# Redesigning a nanobody against a TetR family regulator

The target was a TetR family transcriptional regulator from Parvibaculaceae, or possibly one domain of it.

Target sequence: MTPPATAPAKAVATATRAGTPKARAPEAKQARAEALLQAAEAALVDASYHDITMLEIAKRAGLAKGTVYLYYPSKEALFLAVLMHKLDACFVAIDEGLKGDRQSADHIAKVLTGALLGPHALLSLLSLLFSQLEPGAGIDALVDFKRKLSARISDIGSTIEHSGGLKEGEGATLITRACALAIGLQQFASPPPDVIAELAIRAPELKKQPMNVEAELTDTLSDIIKARMSA

Starting nanobody, numbered sequentially along the chain: QVQLVESGGGLVQAGDSLRLSCAASGLTISDYAMGWFRQAPGREREFVASILTFGITYYGTDSVKGRFAISRDNAKNTMYLQMNSLKPEDTAVYYCAAQYYPGNRGSYDYWGQGTQVTVSS

Modelled complex:
Amino acid sequence: MTPPATAPAKAVATATRAGTPKARAPEAKQARAEALLQAAEAALVDASYHDITMLEIAKRAGLAKGTVYLYYPSKEALFLAVLMHKLDACFVAIDEGLKGDRQSADHIAKVLTGALLGPHALLSLLSLLFSQLEPGAGIDALVDFKRKLSARISDIGSTIEHSGGLKEGEGATLITRACALAIGLQQFASPPPDVIAELAIRAPELKKQPMNVEAELTDTLSDIIKARMSA
Amino acid sequence: QVQLVESGGGLVQAGDSLRLSCAASGLTISDYAMGWFRQAPGREREFVASILTFGITYYGTDSVKGRFAISRDNAKNTMYLQMNSLKPEDTAVYYCAAQYYPGNRGSYDYWGQGTQVTVSS
Repeated sequence: MTPPATAPAKAVATATRAGTPKARAPEAKQARAEALLQAAEAALVDASYHDITMLEIAKRAGLAKGTVYLYYPSKEALFLAVLMHKLDACFVAIDEGLKGDRQSADHIAKVLTGALLGPHALLSLLSLLFSQLEPGAGIDALVDFKRKLSARISDIGSTIEHSGGLKEGEGATLITRACALAIGLQQFASPPPDVIAELAIRAPELKKQPMNVEAELTDTLSDIIKARMSA
Repeated sequence: QVQLVESGGGLVQAGDSLRLSCAASGLTISDYAMGWFRQAPGREREFVASILTFGITYYGTDSVKGRFAISRDNAKNTMYLQMNSLKPEDTAVYYCAAQYYPGNRGSYDYWGQGTQVTVSS
């Protein structure tokens, strides 16, 4: 069974329209851009954003460093694209988790928490958005990112509103607050390992139980949602 | 010391099921975000699934088809990946990983050695 995909009509029994070098050049360029995106995403499995270089990403994708700039003008622009891809997956997970009849505040909170905390490196990139990615990406990449994000937040906001019986606009506000809260909670709960080790030696009496970001985020979001639900 | 040890891999036929285990020592898995990754020859390591401290789960692309399920048994300090309807494309080394929650700085803190899963057609 052939899916009725958008532009690709490969379910048709006719000869393919792409079979010349000219027709394949746009596909090759798109494939390289996607390979770079995948290479950058894979690099985040192995290292944090700050330790990754454009040279390393080029090597993973089998390309020269200078060639990378034909696709992404900066590391920040590339990682904005990675962030958008991860946010898309996050929004899909929210849509899937909120299918069905109206949901409880606790369920909505758990779905949002899982979507924000479950994907690898999503929250760490999101925490860098305003401090590093936006300032370094260049205005064209930034505008493109914000347009895409705004459209997706509007769509997922409507899903959240329907699920929780919330007023128009409250879903977009909620997801924005959820992101901000998750970033802040992570920072409060994640001191550098050097600091933890030094405190264990110098001041063991200051050792504290780590904050459970998952529990704090879920509980806070549930409270916020309950406060906003229609009577 | 912290150790994550995968088991349950092997050679199977397409359509078979396997259950992978990740036994943890030196850490309590309920305090960590736990995950499965896989790496096929010549491919980048890719995310498969994660389970958070309250049991909330998250799946990568392949789990959208409903074939894989992550779970854990806190009493046994062991995480699982149930893989049903296996395909040759699932052939890879499967790794479990633990990330101190919320110590997520873009990489997992601990990794297992991996277990080979080979699915023949």

All structures and outcomes here were computed by a prediction model, and no binding was measured.

## Gly106→Leu and Tyr108→Glu

This CDR3 pair was predicted to bind far worse than the starting design, the initial reference. Both residues had contacted the target's His120, Gly106 through a backbone hydrogen bond and Tyr108 through packing. The candidate had no reliable pose to show which replacement mattered.

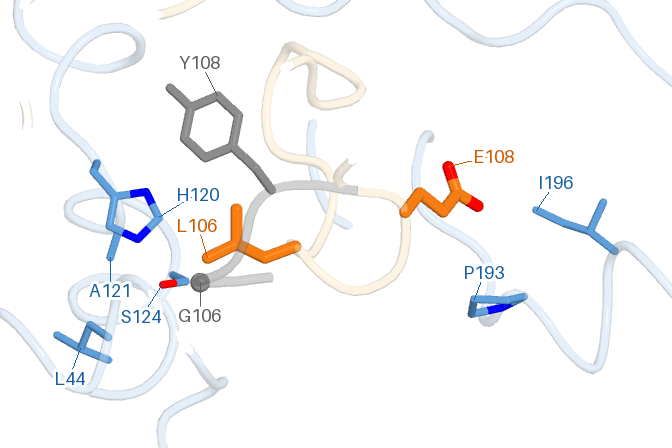
Gly106→Leu and Tyr108→Glu laid onto the earlier design's pose near His120 and Ala121, with old side chains gray, new ones orange and target residues blue. Here and below, any dashes link polar atoms that lie close in one sampled model; the description keeps to bonds found in a majority of the models.

## Thr53→Arg and Phe54→Lys

Together, these CDR2 replacements were expected to give a weaker binder. Both original backbones had hydrogen-bonded to the target's Glu214. Positive charges might seem natural partners for a glutamate, but the model could not place this candidate confidently.

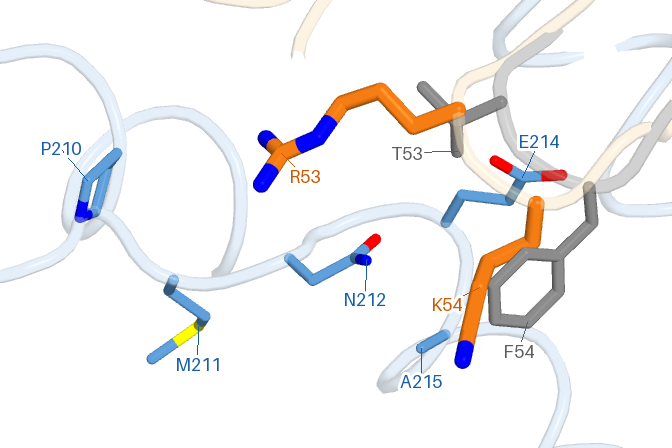
Thr53→Arg and Phe54→Lys near the target's Asn212, Glu214 and Ala215.

## Gly106→Leu

On its own, Gly106→Leu had a negative predicted effect and left the pose uncertain. Glycine's flexibility and small size may have let the backbone reach the target's His120. The drop was smaller than with the pair, suggesting that Glu108 had added a cost.

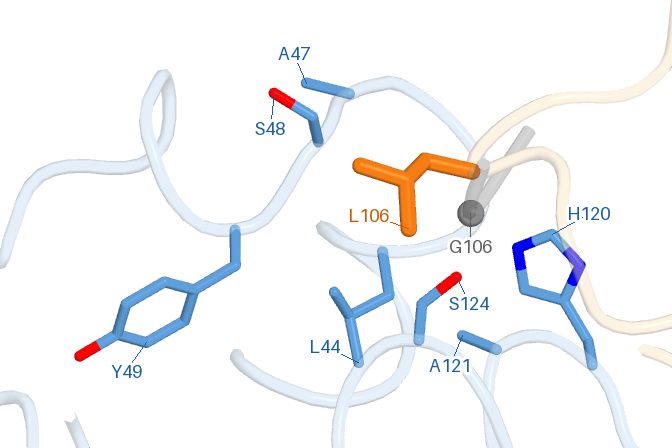
Gly106→Leu near the target's Leu44, His120 and Ala121.

## Thr53→Val

Thr53→Val was predicted to destabilize the complex. Valine has a methyl where threonine's hydroxyl had hydrogen-bonded to the target's Glu214. A wholly nonpolar side chain may sit poorly beside that acid, though no dependable pose supported this explanation.

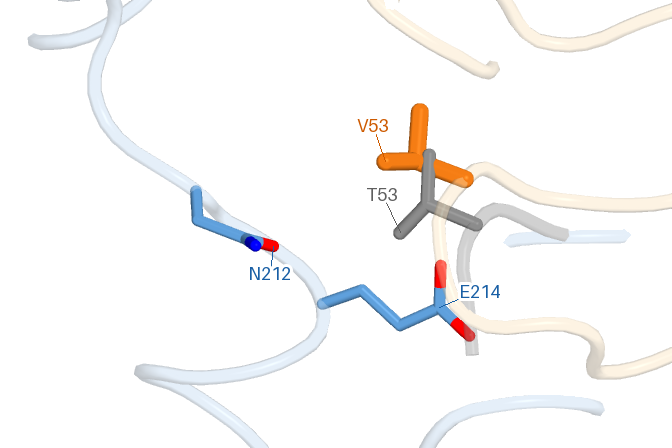
Thr53→Val beside the target's Asn212 and Glu214.

## Asn104→Asp

With Asn104→Asp in CDR3, predicted binding was essentially unchanged. Asparagine had only grazed the target's Ser124 and Gln186. Aspartate hydrogen-bonded to the target's Ser190, against which the binder's Arg105 now also packed, but these contacts brought no clear benefit and the reference stayed.

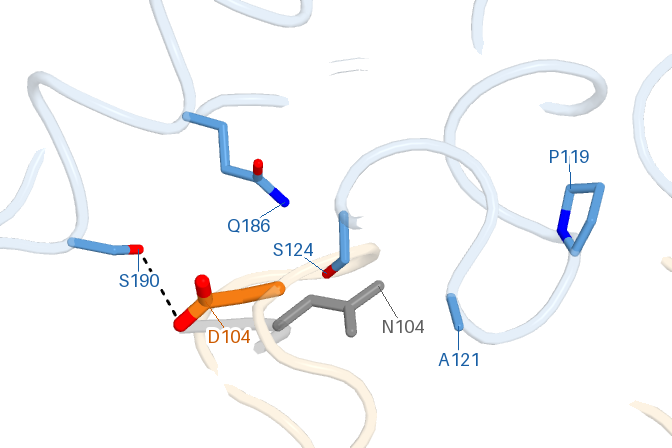
Asn104→Asp near the target's Ser124, Gln186 and Ser190.

## Leu52→Tyr and Thr53→Ile

The modelled interface deteriorated sharply with this pair, and no convincing pose remained. Leu52 had rested against the target's Leu117 and Glu214. A bulky ring there, a nonpolar residue at 53, or both could have disturbed CDR2.

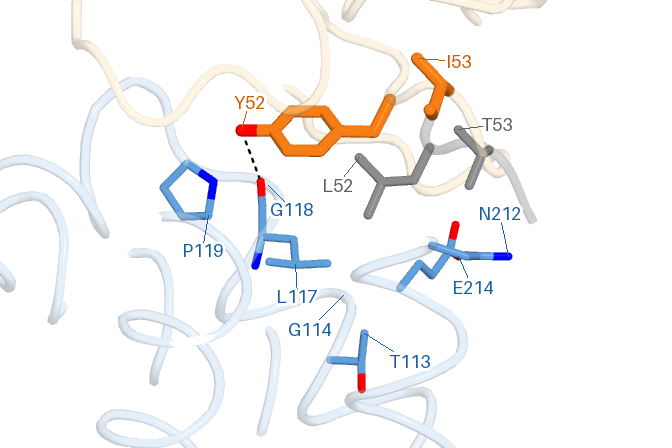
Leu52→Tyr and Thr53→Ile near the target's Leu117, Gly118 and Glu214.

## Phe54→Ile

Phe54→Ile was predicted to bind better and became the reference. Isoleucine preserved the backbone hydrogen bond to the target's Glu214 and the packing against Glu214 and Ala215.

The differences lay elsewhere. The binder's Thr53 now packed against Glu214 and its framework Phe47 against the target's His120, while its Tyr58 lost the target's Ala93 and its Glu44 approached the like-charged Asp46. The smaller hydrophobic side chain may have let the nanobody settle more comfortably overall.

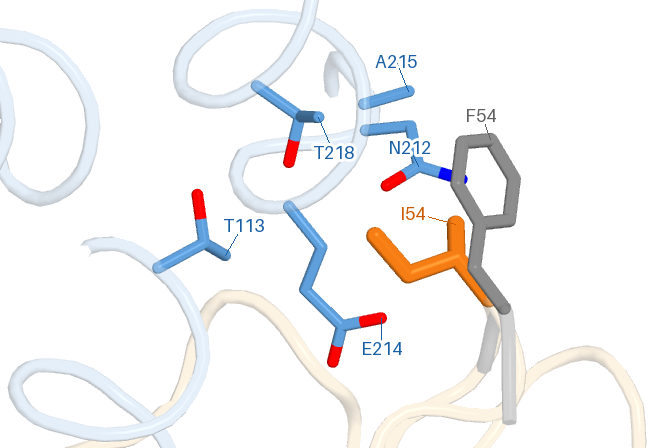
Phe54→Ile near the target's Glu214, Ala215 and Thr218.

## Thr53→Lys

Added to Ile54, Thr53→Lys was predicted to stabilize the complex and was carried forward. Lysine gave up the side-chain hydrogen bond to the target's Glu214 but retained the backbone bond and packing. Its charge may suit that acidic neighbor, although no salt bridge appeared.

In CDR3, Tyr101 gained packing against the target's Pro191 and Ile196, and Pro102 against its Val213, while Asn104 lost a backbone hydrogen bond to its Gln186. Some of the benefit may therefore have been indirect.

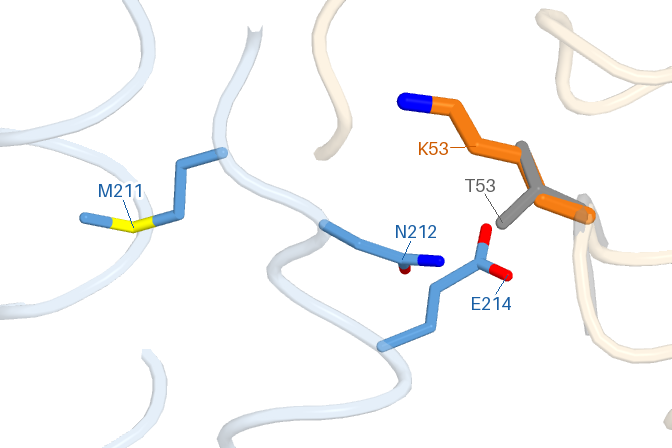
Thr53→Lys near the target's Met211, Asn212 and Glu214.

## Leu52→Phe and Gly103→Leu

This candidate was expected to be a much weaker binder. Phe52 added the target's Gly118 to leucine's contacts, while Leu103 in CDR3 merely brushed the target's Gln186. Meanwhile, the binder's Ser50 lost its hydrogen bond to the Gly118 backbone, and its Phe37 and Phe47 came away from the target's His120.

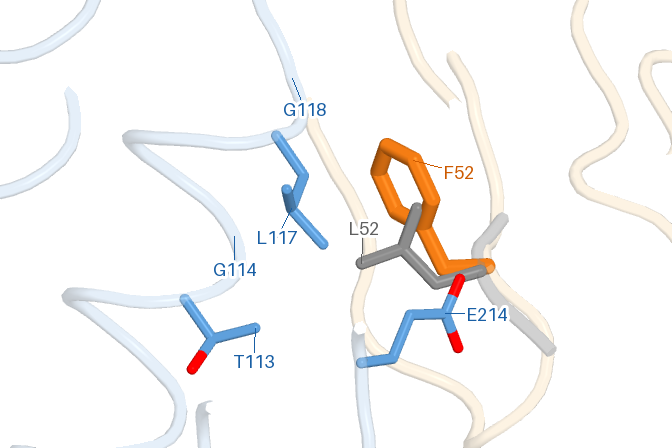
Leu52→Phe beside the target's Leu117, Gly118 and Glu214.

## Ile56→Met

The predicted effect of Ile56→Met in CDR2 was strongly negative. Isoleucine had packed against Lys110 and Thr113 on a target helix. Longer, unbranched methionine may have fitted that surface less well, but its pose was too uncertain to tell.

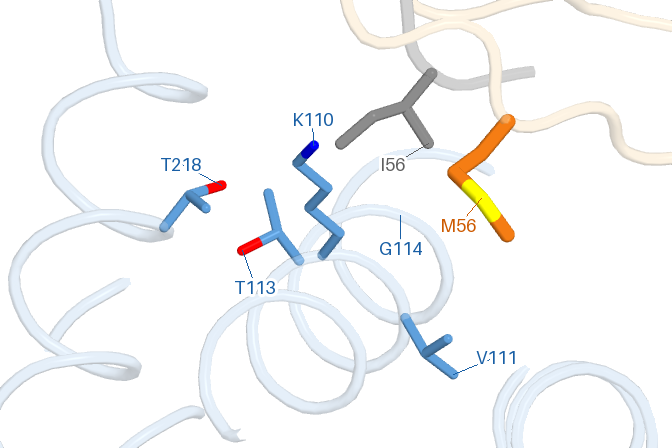
Ile56→Met near the target's Lys110, Thr113 and Gly114.

## Ile54→Phe and Tyr58→Phe

Restoring Phe54 while removing the Tyr58 hydroxyl was predicted to destabilize the complex severely. Tyr58 had lain against the target's Ala93, Ala115, Gly118 and Pro119. The candidate undid an earlier gain and lacked a trustworthy pose, so the hydroxyl's own contribution remained unknown.

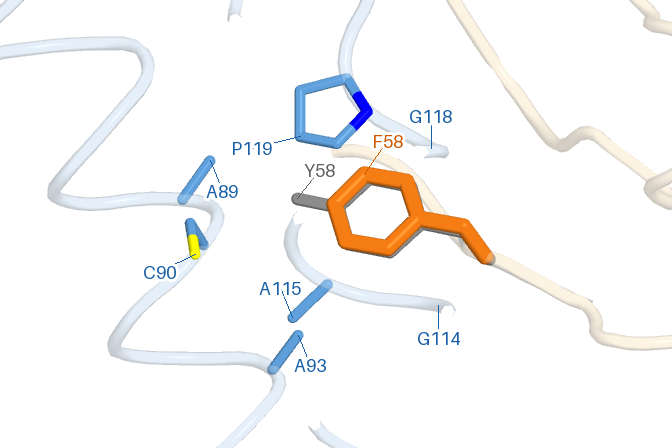
Tyr58→Phe near the target's Ala93, Ala115, Gly118 and Pro119.

## Lys53→Trp and Tyr101→Gln

This pair was predicted to bind much worse, with no well-defined pose. It put a large ring beside the target's Glu214 and removed the ring that had covered the target's Ala189, Ser190, Pro191 and Ile196. Either replacement could have been responsible.

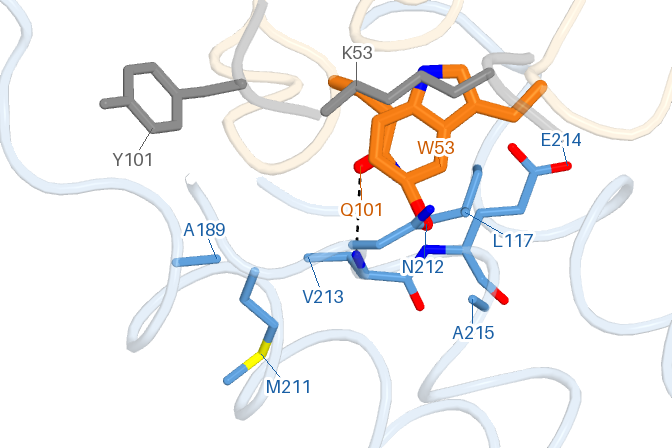
Lys53→Trp and Tyr101→Gln near the target's Ala189, Val213 and Glu214.

## Leu52→Phe

With Leu52→Phe alone, the modelled interface deteriorated greatly, so Leu103 was not needed for the earlier drop. The ring again reached the target's Gly118, and again the binder lost the Ser50 hydrogen bond and the Phe37 and Phe47 packing on the target's His120. New contacts with the target's Glu96 and Pro193 did not compensate. The extra bulk probably levered neighboring residues away.

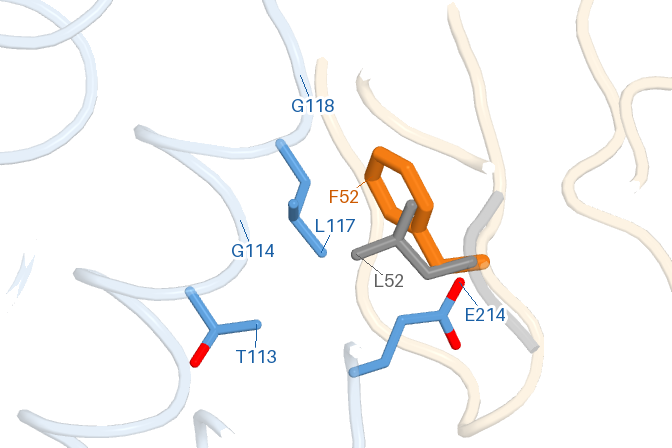
Leu52→Phe near the target's Thr113, Leu117, Gly118 and Glu214.

## Gly103→Ser

Gly103→Ser had a neutral predicted effect and was not kept. Glycine had skimmed the target's Leu123, Ser124 and Gln186, and serine similarly skimmed Ser124, Gln186 and Ser190. A small polar group apparently fitted without finding a useful partner.

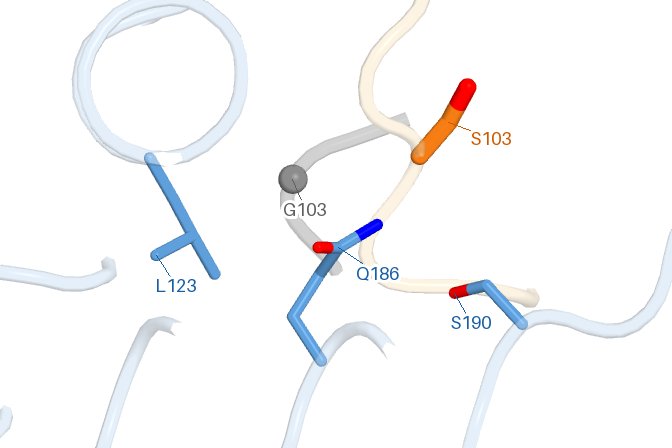
Gly103→Ser near the target's Leu123, Gln186 and Ser190.

## Ser107→Leu and Tyr108→Ile

This CDR3 pair was expected to make a stronger binder and became the reference. Ser107 had made only glancing contact, whereas leucine packed against Ala47 and Ser48 in a target loop. Ile108 kept tyrosine's contact with the target's His120. Added nonpolar packing is a plausible explanation, but neither replacement was tested alone.

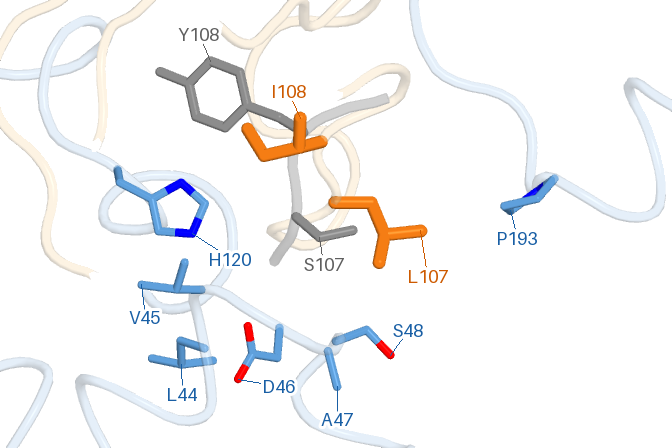
Ser107→Leu and Tyr108→Ile near the target's Ala47, Ser48 and His120.

## Ile54→Arg

Ile54→Arg was predicted to bind far worse. Arginine kept isoleucine's contacts with the target's Glu214 and Ala215 and even formed a salt bridge to its Asp219. The binder's Lys53 stopped packing on Glu214, though Ile56 started to. These shifts did not readily explain so large a drop, but removing water from a charged group may have cost more than the bridge returned.

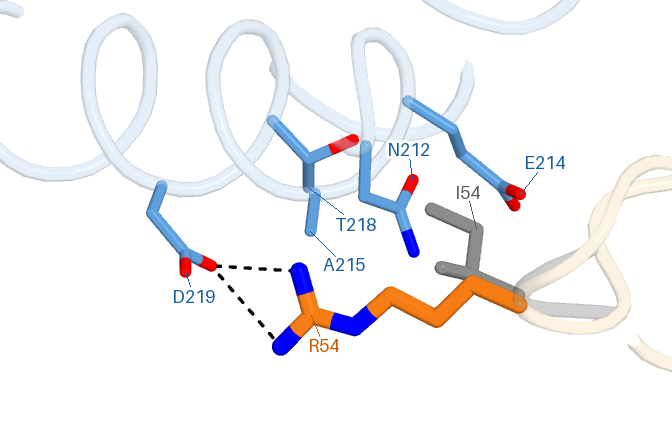
Ile54→Arg near the target's Glu214, Ala215 and Asp219.

## Ile56→Asn

Ile56→Asn had a large negative predicted effect. Asparagine hydrogen-bonded to the backbone of the target's Lys110 and packed on Lys110 and Gly114, but no longer on Thr113. The binder's Ile54 picked up that contact, while its Tyr58 lost the target's Ala115. Taken with the methionine result, this suggested a need for isoleucine's shape as well as its hydrophobicity.

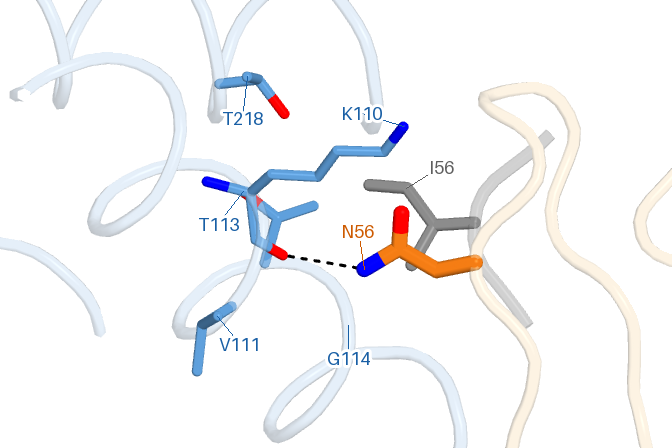
Ile56→Asn near the target's Lys110, Thr113 and Gly114.

## The resulting design

The best design combined Thr53→Lys, Phe54→Ile, Ser107→Leu and Tyr108→Ile. It had a confidently modelled interface and was expected to be a much stronger binder than the starting nanobody.

Final sequence: QVQLVESGGGLVQAGDSLRLSCAASGLTISDYAMGWFRQAPGREREFVASILKIGITYYGTDSVKGRFAISRDNAKNTMYLQMNSLKPEDTAVYYCAAQYYPGNRGLIDYWGQGTQVTVSS

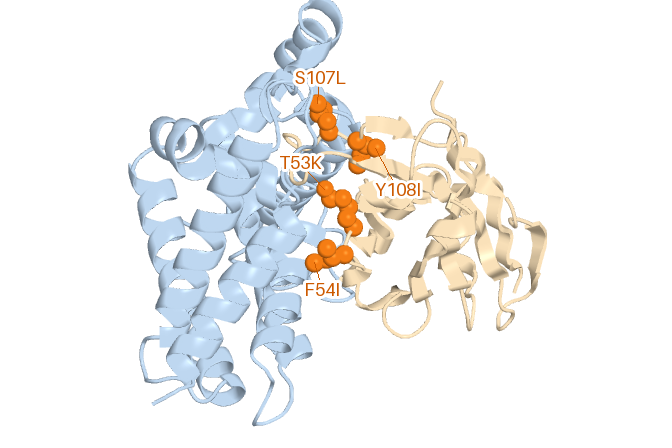
The final complex, with the target pale blue, the binder pale orange and the side chains that differ from the start as orange spheres.

## What this target wants from a binder

Against the target's helical surface around Lys110, Leu117 and Glu214, the predictions favor compact, branched hydrophobic side chains in CDR2: Leu52, Ile54 and Ile56. They favor lysine at 53, with the backbone at 53 and 54 hydrogen-bonded to Glu214. The binder's Ser50 and Tyr58 complete this patch at the target's Gly118.

In CDR3, they favor keeping Gly106 and pairing aliphatic Leu107 and Ile108 against the target's Ala47, Ser48 and His120. The ring of Tyr101 covers the region around the target's Pro191, while framework Phe37, Phe47 and Trp111 pack on the target's Val45 or His120, although none was tested alone. Binder positions 103 and 104 tolerated small polar replacements without gain.

The predictions argue against an aromatic ring at 52, valine at 53, arginine at 54, methionine or asparagine at 56, and leucine at 106. A new hydrogen bond or salt bridge was never enough by itself to improve predicted binding, so preserving the surrounding fit appears to matter more.